A binder for this site has to cover a small patch of nonpolar side chains while also accommodating the positively charged lysines and arginines around it. The surface is made mostly of β-strands and the loops beside them, and it belongs to a HigB family toxin from an Acinetobacter type II toxin-antitoxin system. All structures and binding outcomes here are computed predictions, untested by experiment.

Target sequence: MRLLGRINRNHLSDVALKWISIFENEVTQTSWRRPEDIFKMYPRMEYLQKNIYRIPILDTNLHLILKICLANEIVVIKEVKSLN

The starting design is a 76-residue minibinder: MEEIEKFKIESLDDIEVVLEAILEEARRKKIPAAKVFPKAFKLLAKKFGDEEAKEFFENFDFDELVKRYGVRRGEQ

A model of the two together, with the target as the first chain:
Amino acid sequence: MRLLGRINRNHLSDVALKWISIFENEVTQTSWRRPEDIFKMYPRMEYLQKNIYRIPILDTNLHLILKICLANEIVVIKEVKSLN
Amino acid sequence: MEEIEKFKIESLDDIEVVLEAILEEARRKKIPAAKVFPKAFKLLAKKFGDEEAKEFFENFDFDELVKRYGVRRGEQ
């Protein structure tokens, strides 16, 4: 997948930043053709609506918000969101 | 701008992601957003109709893209 987007890293712990870095690297090394491929690799990934997905960061209340275009093999990291 | 045409655009949801990819490339090549958005609007209007293209750009978060990719909005 082609990985795009930037997030504000200033308020993230070192553990969260490391996990995000590993996640980014894994995504760039894979090619998803169907939504099932995403959920096989990341069972905790959640589909929200349209092309928007959400994945928890470890066991924290922080989540990555993603936009995924399977047709063009693009993943956009939109933000880190706290779900209370 | 010929780069937007090489992407597979099957719905309006796809165009937002494609625009982010093109804006990232425009940032690398120092192309202003003011040159990108009018051509993107014309392509959307041709493919989906003027009303759908207008609705997409009315709902598009230009301020977030400016912050994210470091491009200037320019005139729309």

Binder helix 2 supplies most of the starting interface. Its Asp13 meets target Lys50 and Asn51, its Asp14 and Val17 rest on target Cys69, and its Glu16 and Glu20 pair with target Lys67 and Lys78. A binder loop carrying Phe7 and Lys8 adds further contacts, as do Arg68 and Tyr69 in binder helix 5. Each round alters the best design so far, and its substitutions are kept only if they improve on it.

Round 1 makes D13Q+E20F, which gives a poorer predicted binder. Before the change, binder Asp13 lies against target Lys50 and hydrogen-bonds through its backbone to Asn51, while binder Glu20 touches target Val76 and forms a salt bridge with Lys78. The variant cannot be placed reliably on the target, so its contacts are unknown. Phenylalanine cannot keep the salt bridge, but either substitution could be responsible.

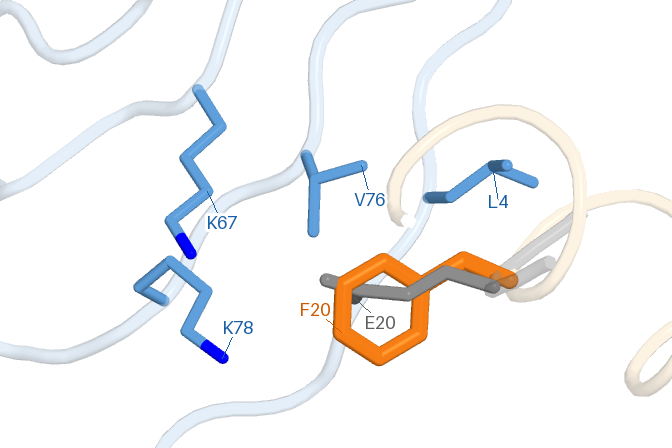
E20F near target Leu4, Lys67, Val76 and Lys78, with the old side chain in gray, the new one in orange and target residues in blue. Dashes in these pictures mark polar contacts in a single prediction; some don't hold up in repeat predictions, and the text doesn't count them.

Round 2, D13A+E24D, is predicted to be harmless but brings no gain, so the starting design stays. Binder Ala13 keeps the backbone hydrogen bond to target Asn51 and now leans on that residue instead of Lys50. Binder Asp24 touches target Leu4 just as the glutamate does. A backbone bond needs no particular side chain, which may explain why alanine is tolerated.

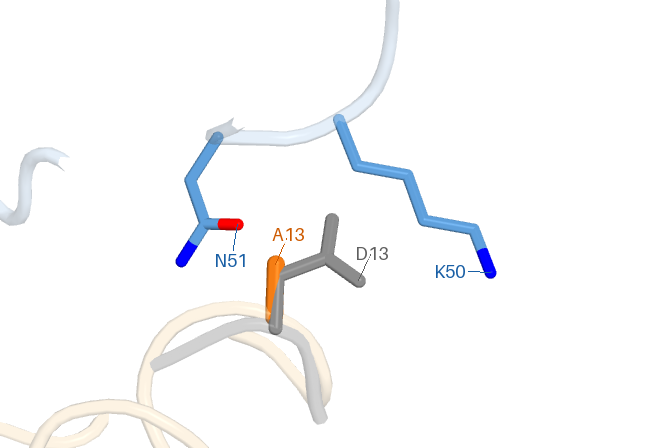
D13A beside target Lys50 and Asn51.

In round 3, F7Q+K8Q+V17L is expected to reduce affinity. In the starting design, binder Phe7 covers target Asn72 and Ile74, the backbone of binder Lys8 bonds to target Asn72, and binder Val17 sits on target Cys69 and Ile74. No dependable bound structure emerges for the variant. Losing the aromatic ring or reshaping the side chain at position 17 could disturb the packing around target Ile74, though the effects cannot be separated.

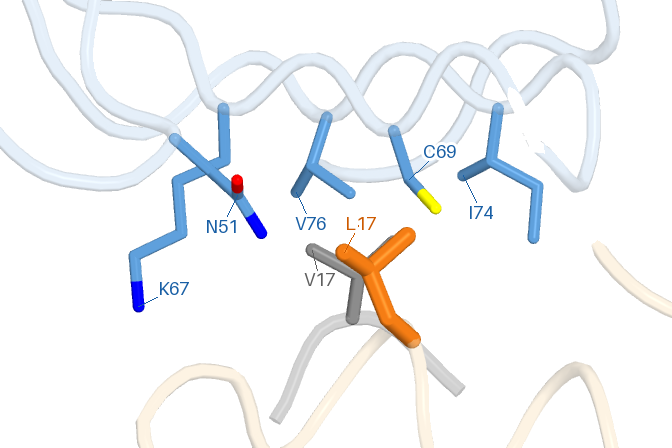
V17L among target Asn51, Lys67, Cys69, Ile74 and Val76.

Round 4 tries K8Y+D14A+R27Q and is predicted to destabilize the complex. Binder Arg27 starts near target Arg6, so a neutral glutamine should in principle relieve some repulsion. However, the set also trims binder Asp14, which touches target Cys69, and puts a bulky ring on the loop residue that bonds to target Asn72. The variant's position is too uncertain to show which change matters.

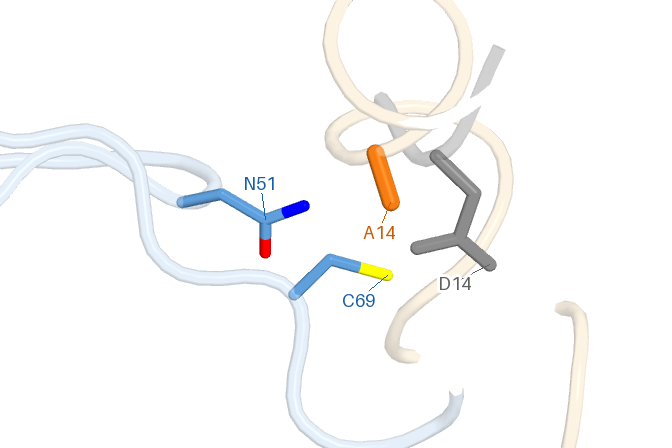
D14A next to target Asn51 and Cys69.

With F7K+D13E, the round 5 design is expected to be a weaker binder. It has no trustworthy placement from which to read new contacts. Glutamate preserves the charge of binder Asp13 beside target Lys50, whereas lysine replaces the ring lying on target Asn72 and Ile74 with a positive charge near an already basic surface. Chemistry therefore casts more suspicion on F7K.

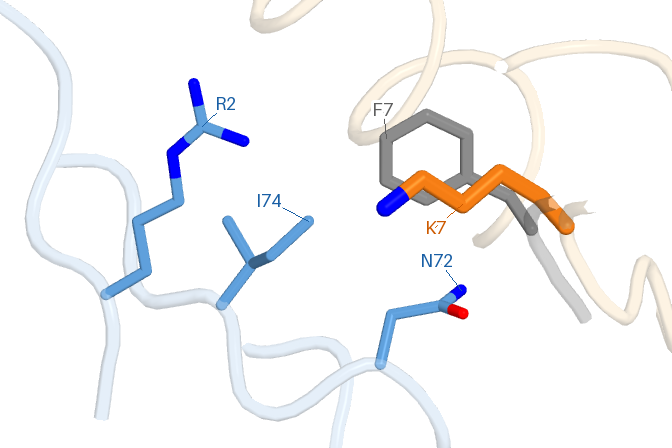
F7K, with the variant superimposed on the earlier design's pose, near target Arg2, Asn72 and Ile74.

Round 6 introduces E16W+R27K, a pair predicted to be harmful. Binder Glu16 both lies along target Lys67 and forms a salt bridge with it, and tryptophan cannot supply that charge pairing. Lysine at binder position 27, meanwhile, retains the positive charge that sits near target Arg6. The lost salt bridge is a plausible cause, although the modelled complex is too uncertain to confirm it.

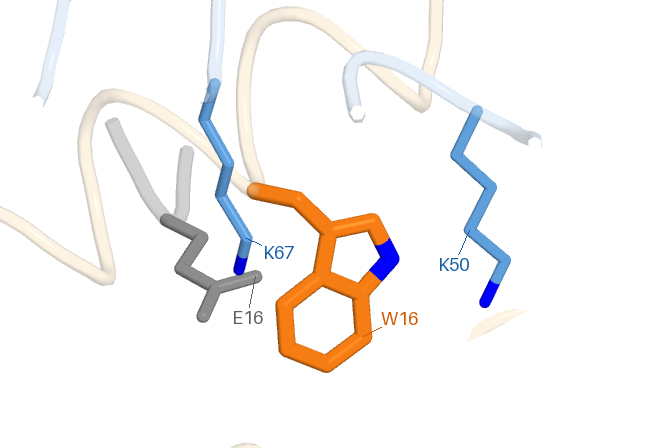
E16W alongside target Lys50 and Lys67.

K8N+D13K, in round 7, yields a poorer predicted binder, and the starting design remains the best design so far. Both original residues make backbone hydrogen bonds, to target Asn72 and Asn51 respectively, and whether these survive is unclear because the variant finds no reliable binding arrangement. A lysine at binder position 13 would face target Lys50, so charge repulsion is one possible explanation.

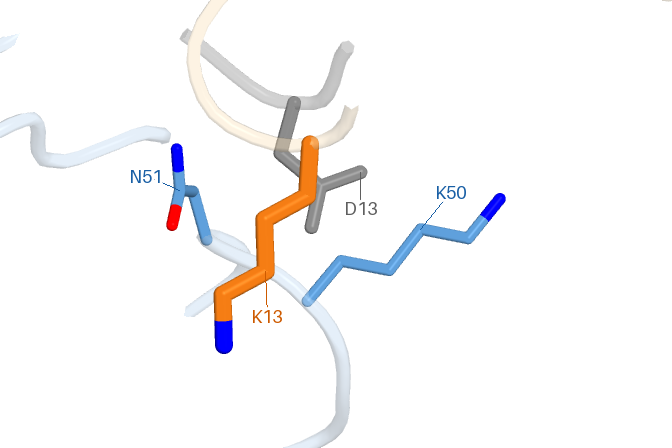
D13K near target Lys50 and Asn51.

Round 8 makes E10D+D13E, which leaves predicted binding about the same and is not kept. Binder Glu10 only grazes target Ala71, and the shorter Asp10 has no lasting contact. Binder Glu13 retains the backbone bond to target Asn51 and rests against both Lys50 and Asn51. This tolerance of D13E supports the inference that F7K is the damaging substitution in round 5.

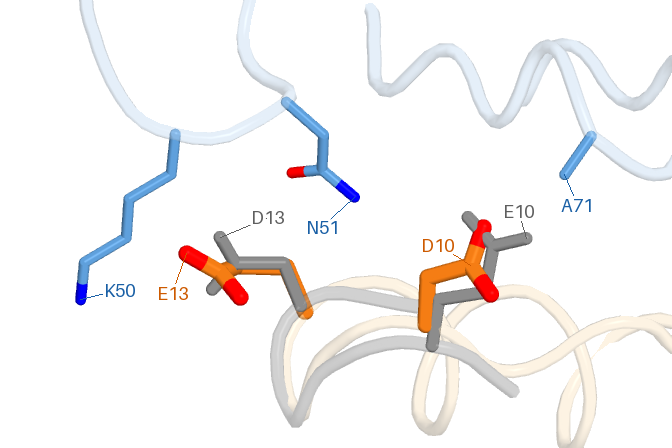
D13E and E10D with target Lys50, Asn51 and Ala71.

In round 9, D13E+E16D+V17A is predicted to destabilize the complex. The new contacts cannot be assigned with confidence, but the tolerance of D13E in round 8 points toward the other two substitutions. Aspartate shortens the reach of binder position 16 toward target Lys67, and alanine removes much of the nonpolar bulk that covers target Cys69 and Ile74. Either could loosen the fit of helix 2.

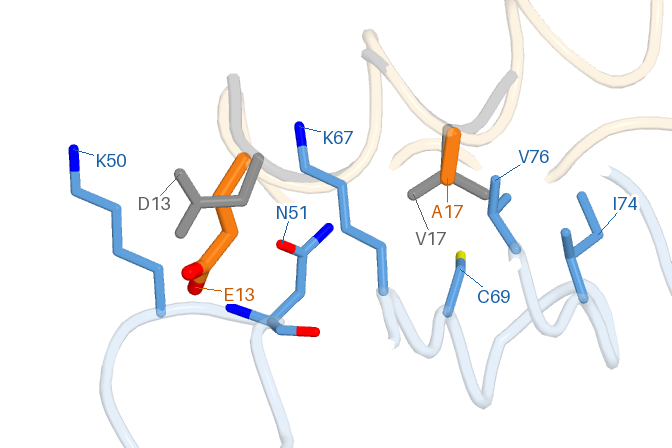
V17A and D13E with target Lys50, Asn51, Lys67, Cys69, Ile74 and Val76.

Round 10 tests I15A+R28K, and the result is a better predicted binder that becomes the best design so far. Neither helix 2 position holds a steady contact with the target, before or after. Elsewhere, binder Glu2 gains a salt bridge to target Arg2, and binder Ala21 settles against target Ile74. The helix may sit a little differently, but contacts at the substituted positions do not explain the gain.

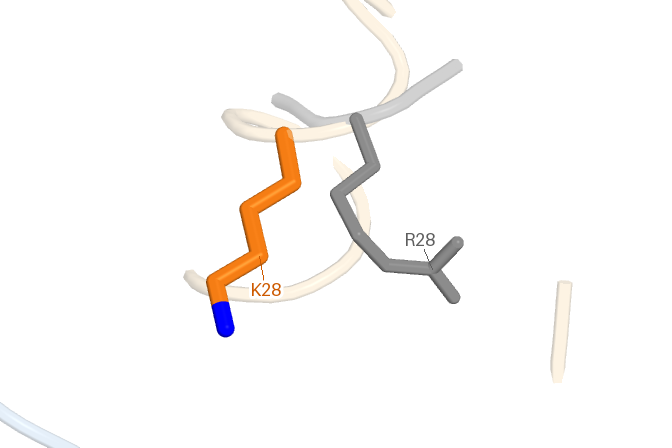
R28K on the binder, with no target residue near enough to be drawn.

Round 11 adds V17I+E25D, which is expected to enhance affinity and is carried forward. Binder Val17 at this stage touches target Asn51, Cys69 and Ile74; isoleucine keeps these and also reaches Lys67 and Ile68. It is larger than valine but shares its β-branched shape, which may suit this patch better than the leucine or alanine tried earlier. Binder Asp25 forms a salt bridge with target Arg2, which the glutamate only brushes.

Around these changes, binder Asp14 gains a hydrogen bond to target Asn51, binder Lys28 comes near the like charge of target Arg2, and the contacts gained in round 10 disappear. Both fuller packing and the new salt bridge could contribute to the net improvement.

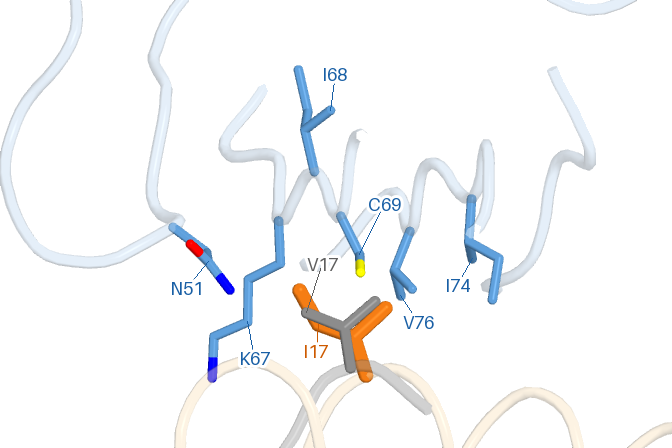
V17I surrounded by target Asn51, Lys67, Ile68, Cys69, Ile74 and Val76.

After E16G+E20R in round 12, the design is expected to be a much weaker binder. Glycine at binder position 16 gives up both the packing and the salt bridge with target Lys67, and it is also a poor helix former. Binder Arg20 loses the contact with target Val76 and places a positive charge beside Lys78, where glutamate makes a salt bridge. Removing attraction while adding repulsion probably accounts for the size of the loss.

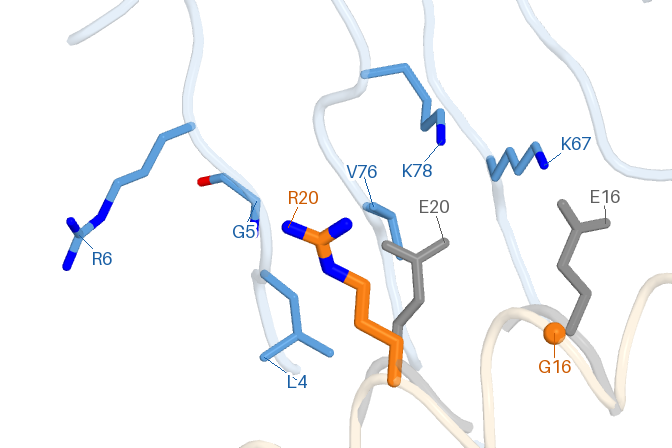
E20R and E16G with target Leu4, Gly5, Arg6, Lys67, Val76 and Lys78.

Round 13, F7Y+E24D, is predicted to stabilize the complex, and both substitutions are kept. Binder Tyr7 still lies on target Asn72 and, although it no longer packs against Ile74, it hydrogen-bonds to target Arg2. Binder Asp24 stays on target Leu4 and adds a salt bridge to the same arginine, whose guanidinium group can serve several partners at once. E24D makes no such bridge in round 2, so its value may depend on Tyr7 or on the substitutions adopted since.

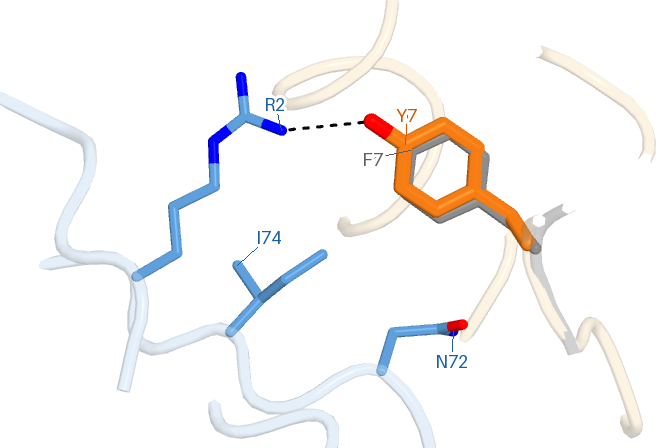
F7Y beside target Arg2, Asn72 and Ile74.

In round 14, E20K+D24E is expected to reduce affinity sharply. Binder Lys20 trades the contact with target Val76 and the salt bridge to Lys78 for a like-charge approach to that lysine. Binder Glu24 still touches target Leu4 but lets go of Arg2, and binder Tyr7 loses its hydrogen bond there too. Binder Ile17 gains a contact with target Val76, while binder Arg68 shifts from near target Lys78 to near Arg6. As in round 12, a positive residue at position 20 accompanies a large loss, though neither round isolates it.

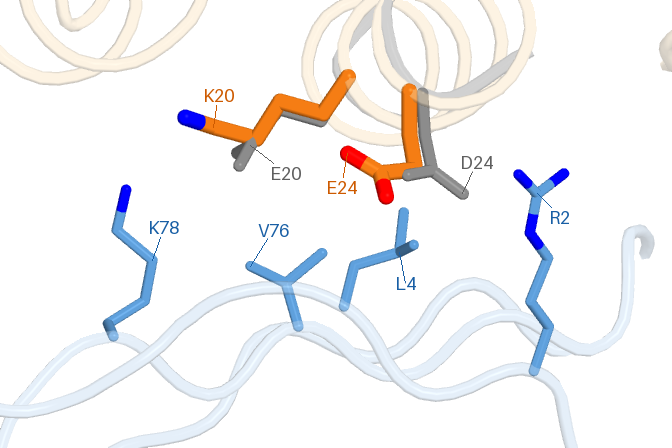
E20K and D24E with target Arg2, Leu4, Val76 and Lys78.

Round 15 combines E20H+K42A+R68E, a set that is predicted to be helpful and gives a new best design so far. Binder His20 keeps the contact with target Val76 without the salt bridge to Lys78; being mostly neutral, histidine probably avoids the repulsion that lysine and arginine meet. Binder Arg68 sits near the like charge of target Lys78, whereas Glu68 rests on target Arg6 and hydrogen-bonds to its backbone. Binder position 42, in helix 3, has no steady target contact in either form.

Binder Tyr69 also gains a hydrogen bond to the backbone of target Gly5, and binder Glu16 packs against target Lys67 again. The charge reversal at position 68 is an appealing explanation, but it is not tested alone.

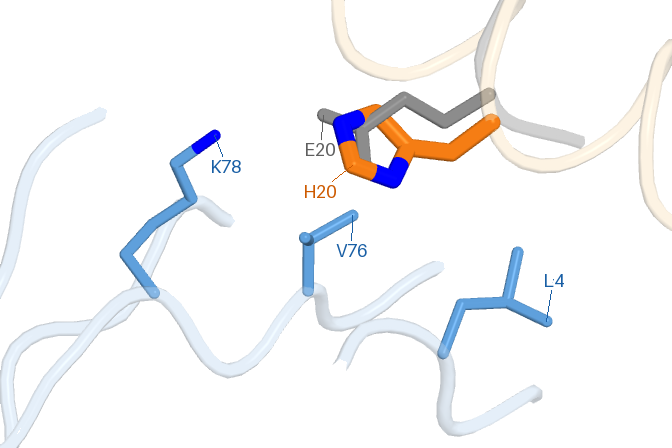
E20H near target Leu4, Val76 and Lys78.

Round 16 makes F37K+D63E, with essentially no change in expected affinity, so the pair is dropped. Binder positions 37, in helix 3, and 63, in helix 5, make no persistent contact with the target before or after, which is consistent with the neutral result.

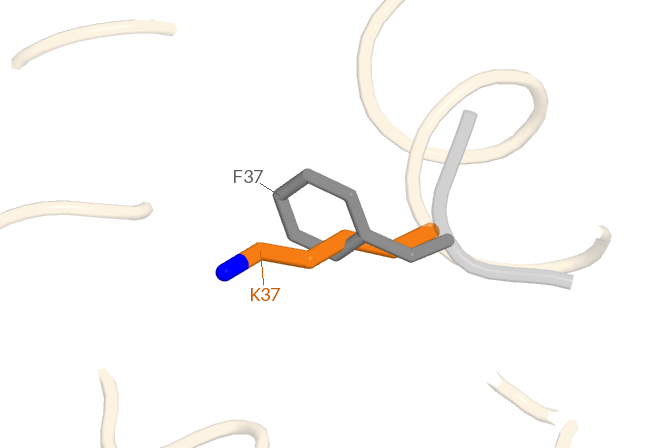
F37K on the binder, with no target residue within drawing range.

The best design overall comes from round 15 and carries F7Y+I15A+V17I+E20H+E24D+E25D+R28K+K42A+R68E. It is a far better predicted binder than the starting design, and its interface is modelled with confidence.

Final sequence: MEEIEKYKIESLDDAEIVLHAILDDARKKKIPAAKVFPKAFALLAKKFGDEEAKEFFENFDFDELVKEYGVRRGEQ

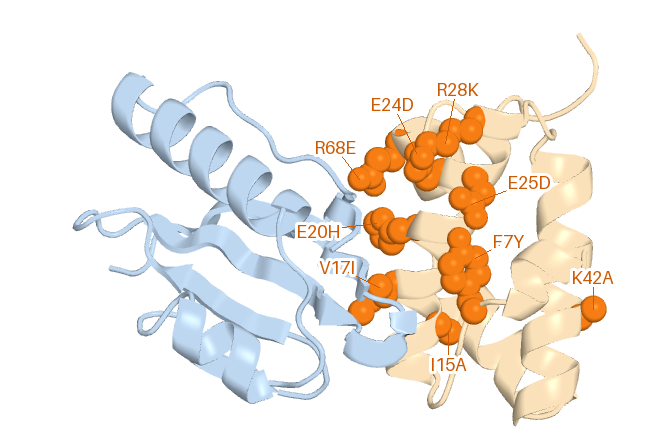
The whole final complex, with the target in pale blue, the binder in pale orange and the side chains that differ from the start as orange spheres.

The predictions favor a binder with a nonpolar center and acidic side chains around it. At the center, binder position 17 does best in these rounds with β-branched isoleucine over target Cys69 and Ile74, with binder Asp14 alongside. Target Arg2 is best met by binder Asp24 and Asp25 together with Tyr7, an aromatic residue that can also hydrogen-bond. Binder Glu16 has the length and charge to bridge target Lys67 and Lys78, while position 20 can cover target Val76 with either histidine or glutamate. At the edges, binder positions 8 and 13 hold target Asn72 and Asn51 through backbone bonds, with position 13 accepting an acid or alanine, and binder Glu68 and Tyr69 engage the backbone of target Arg6 and Gly5.

The predictions most clearly disfavor designs with lysine or arginine at binder position 20. They also argue against a positive charge at position 7 or 13, loss of the ring at 7, replacement of the glutamate at 16, and leucine or alanine at 17. Because every substitution is tested in combination, each of these single-position preferences remains an inference.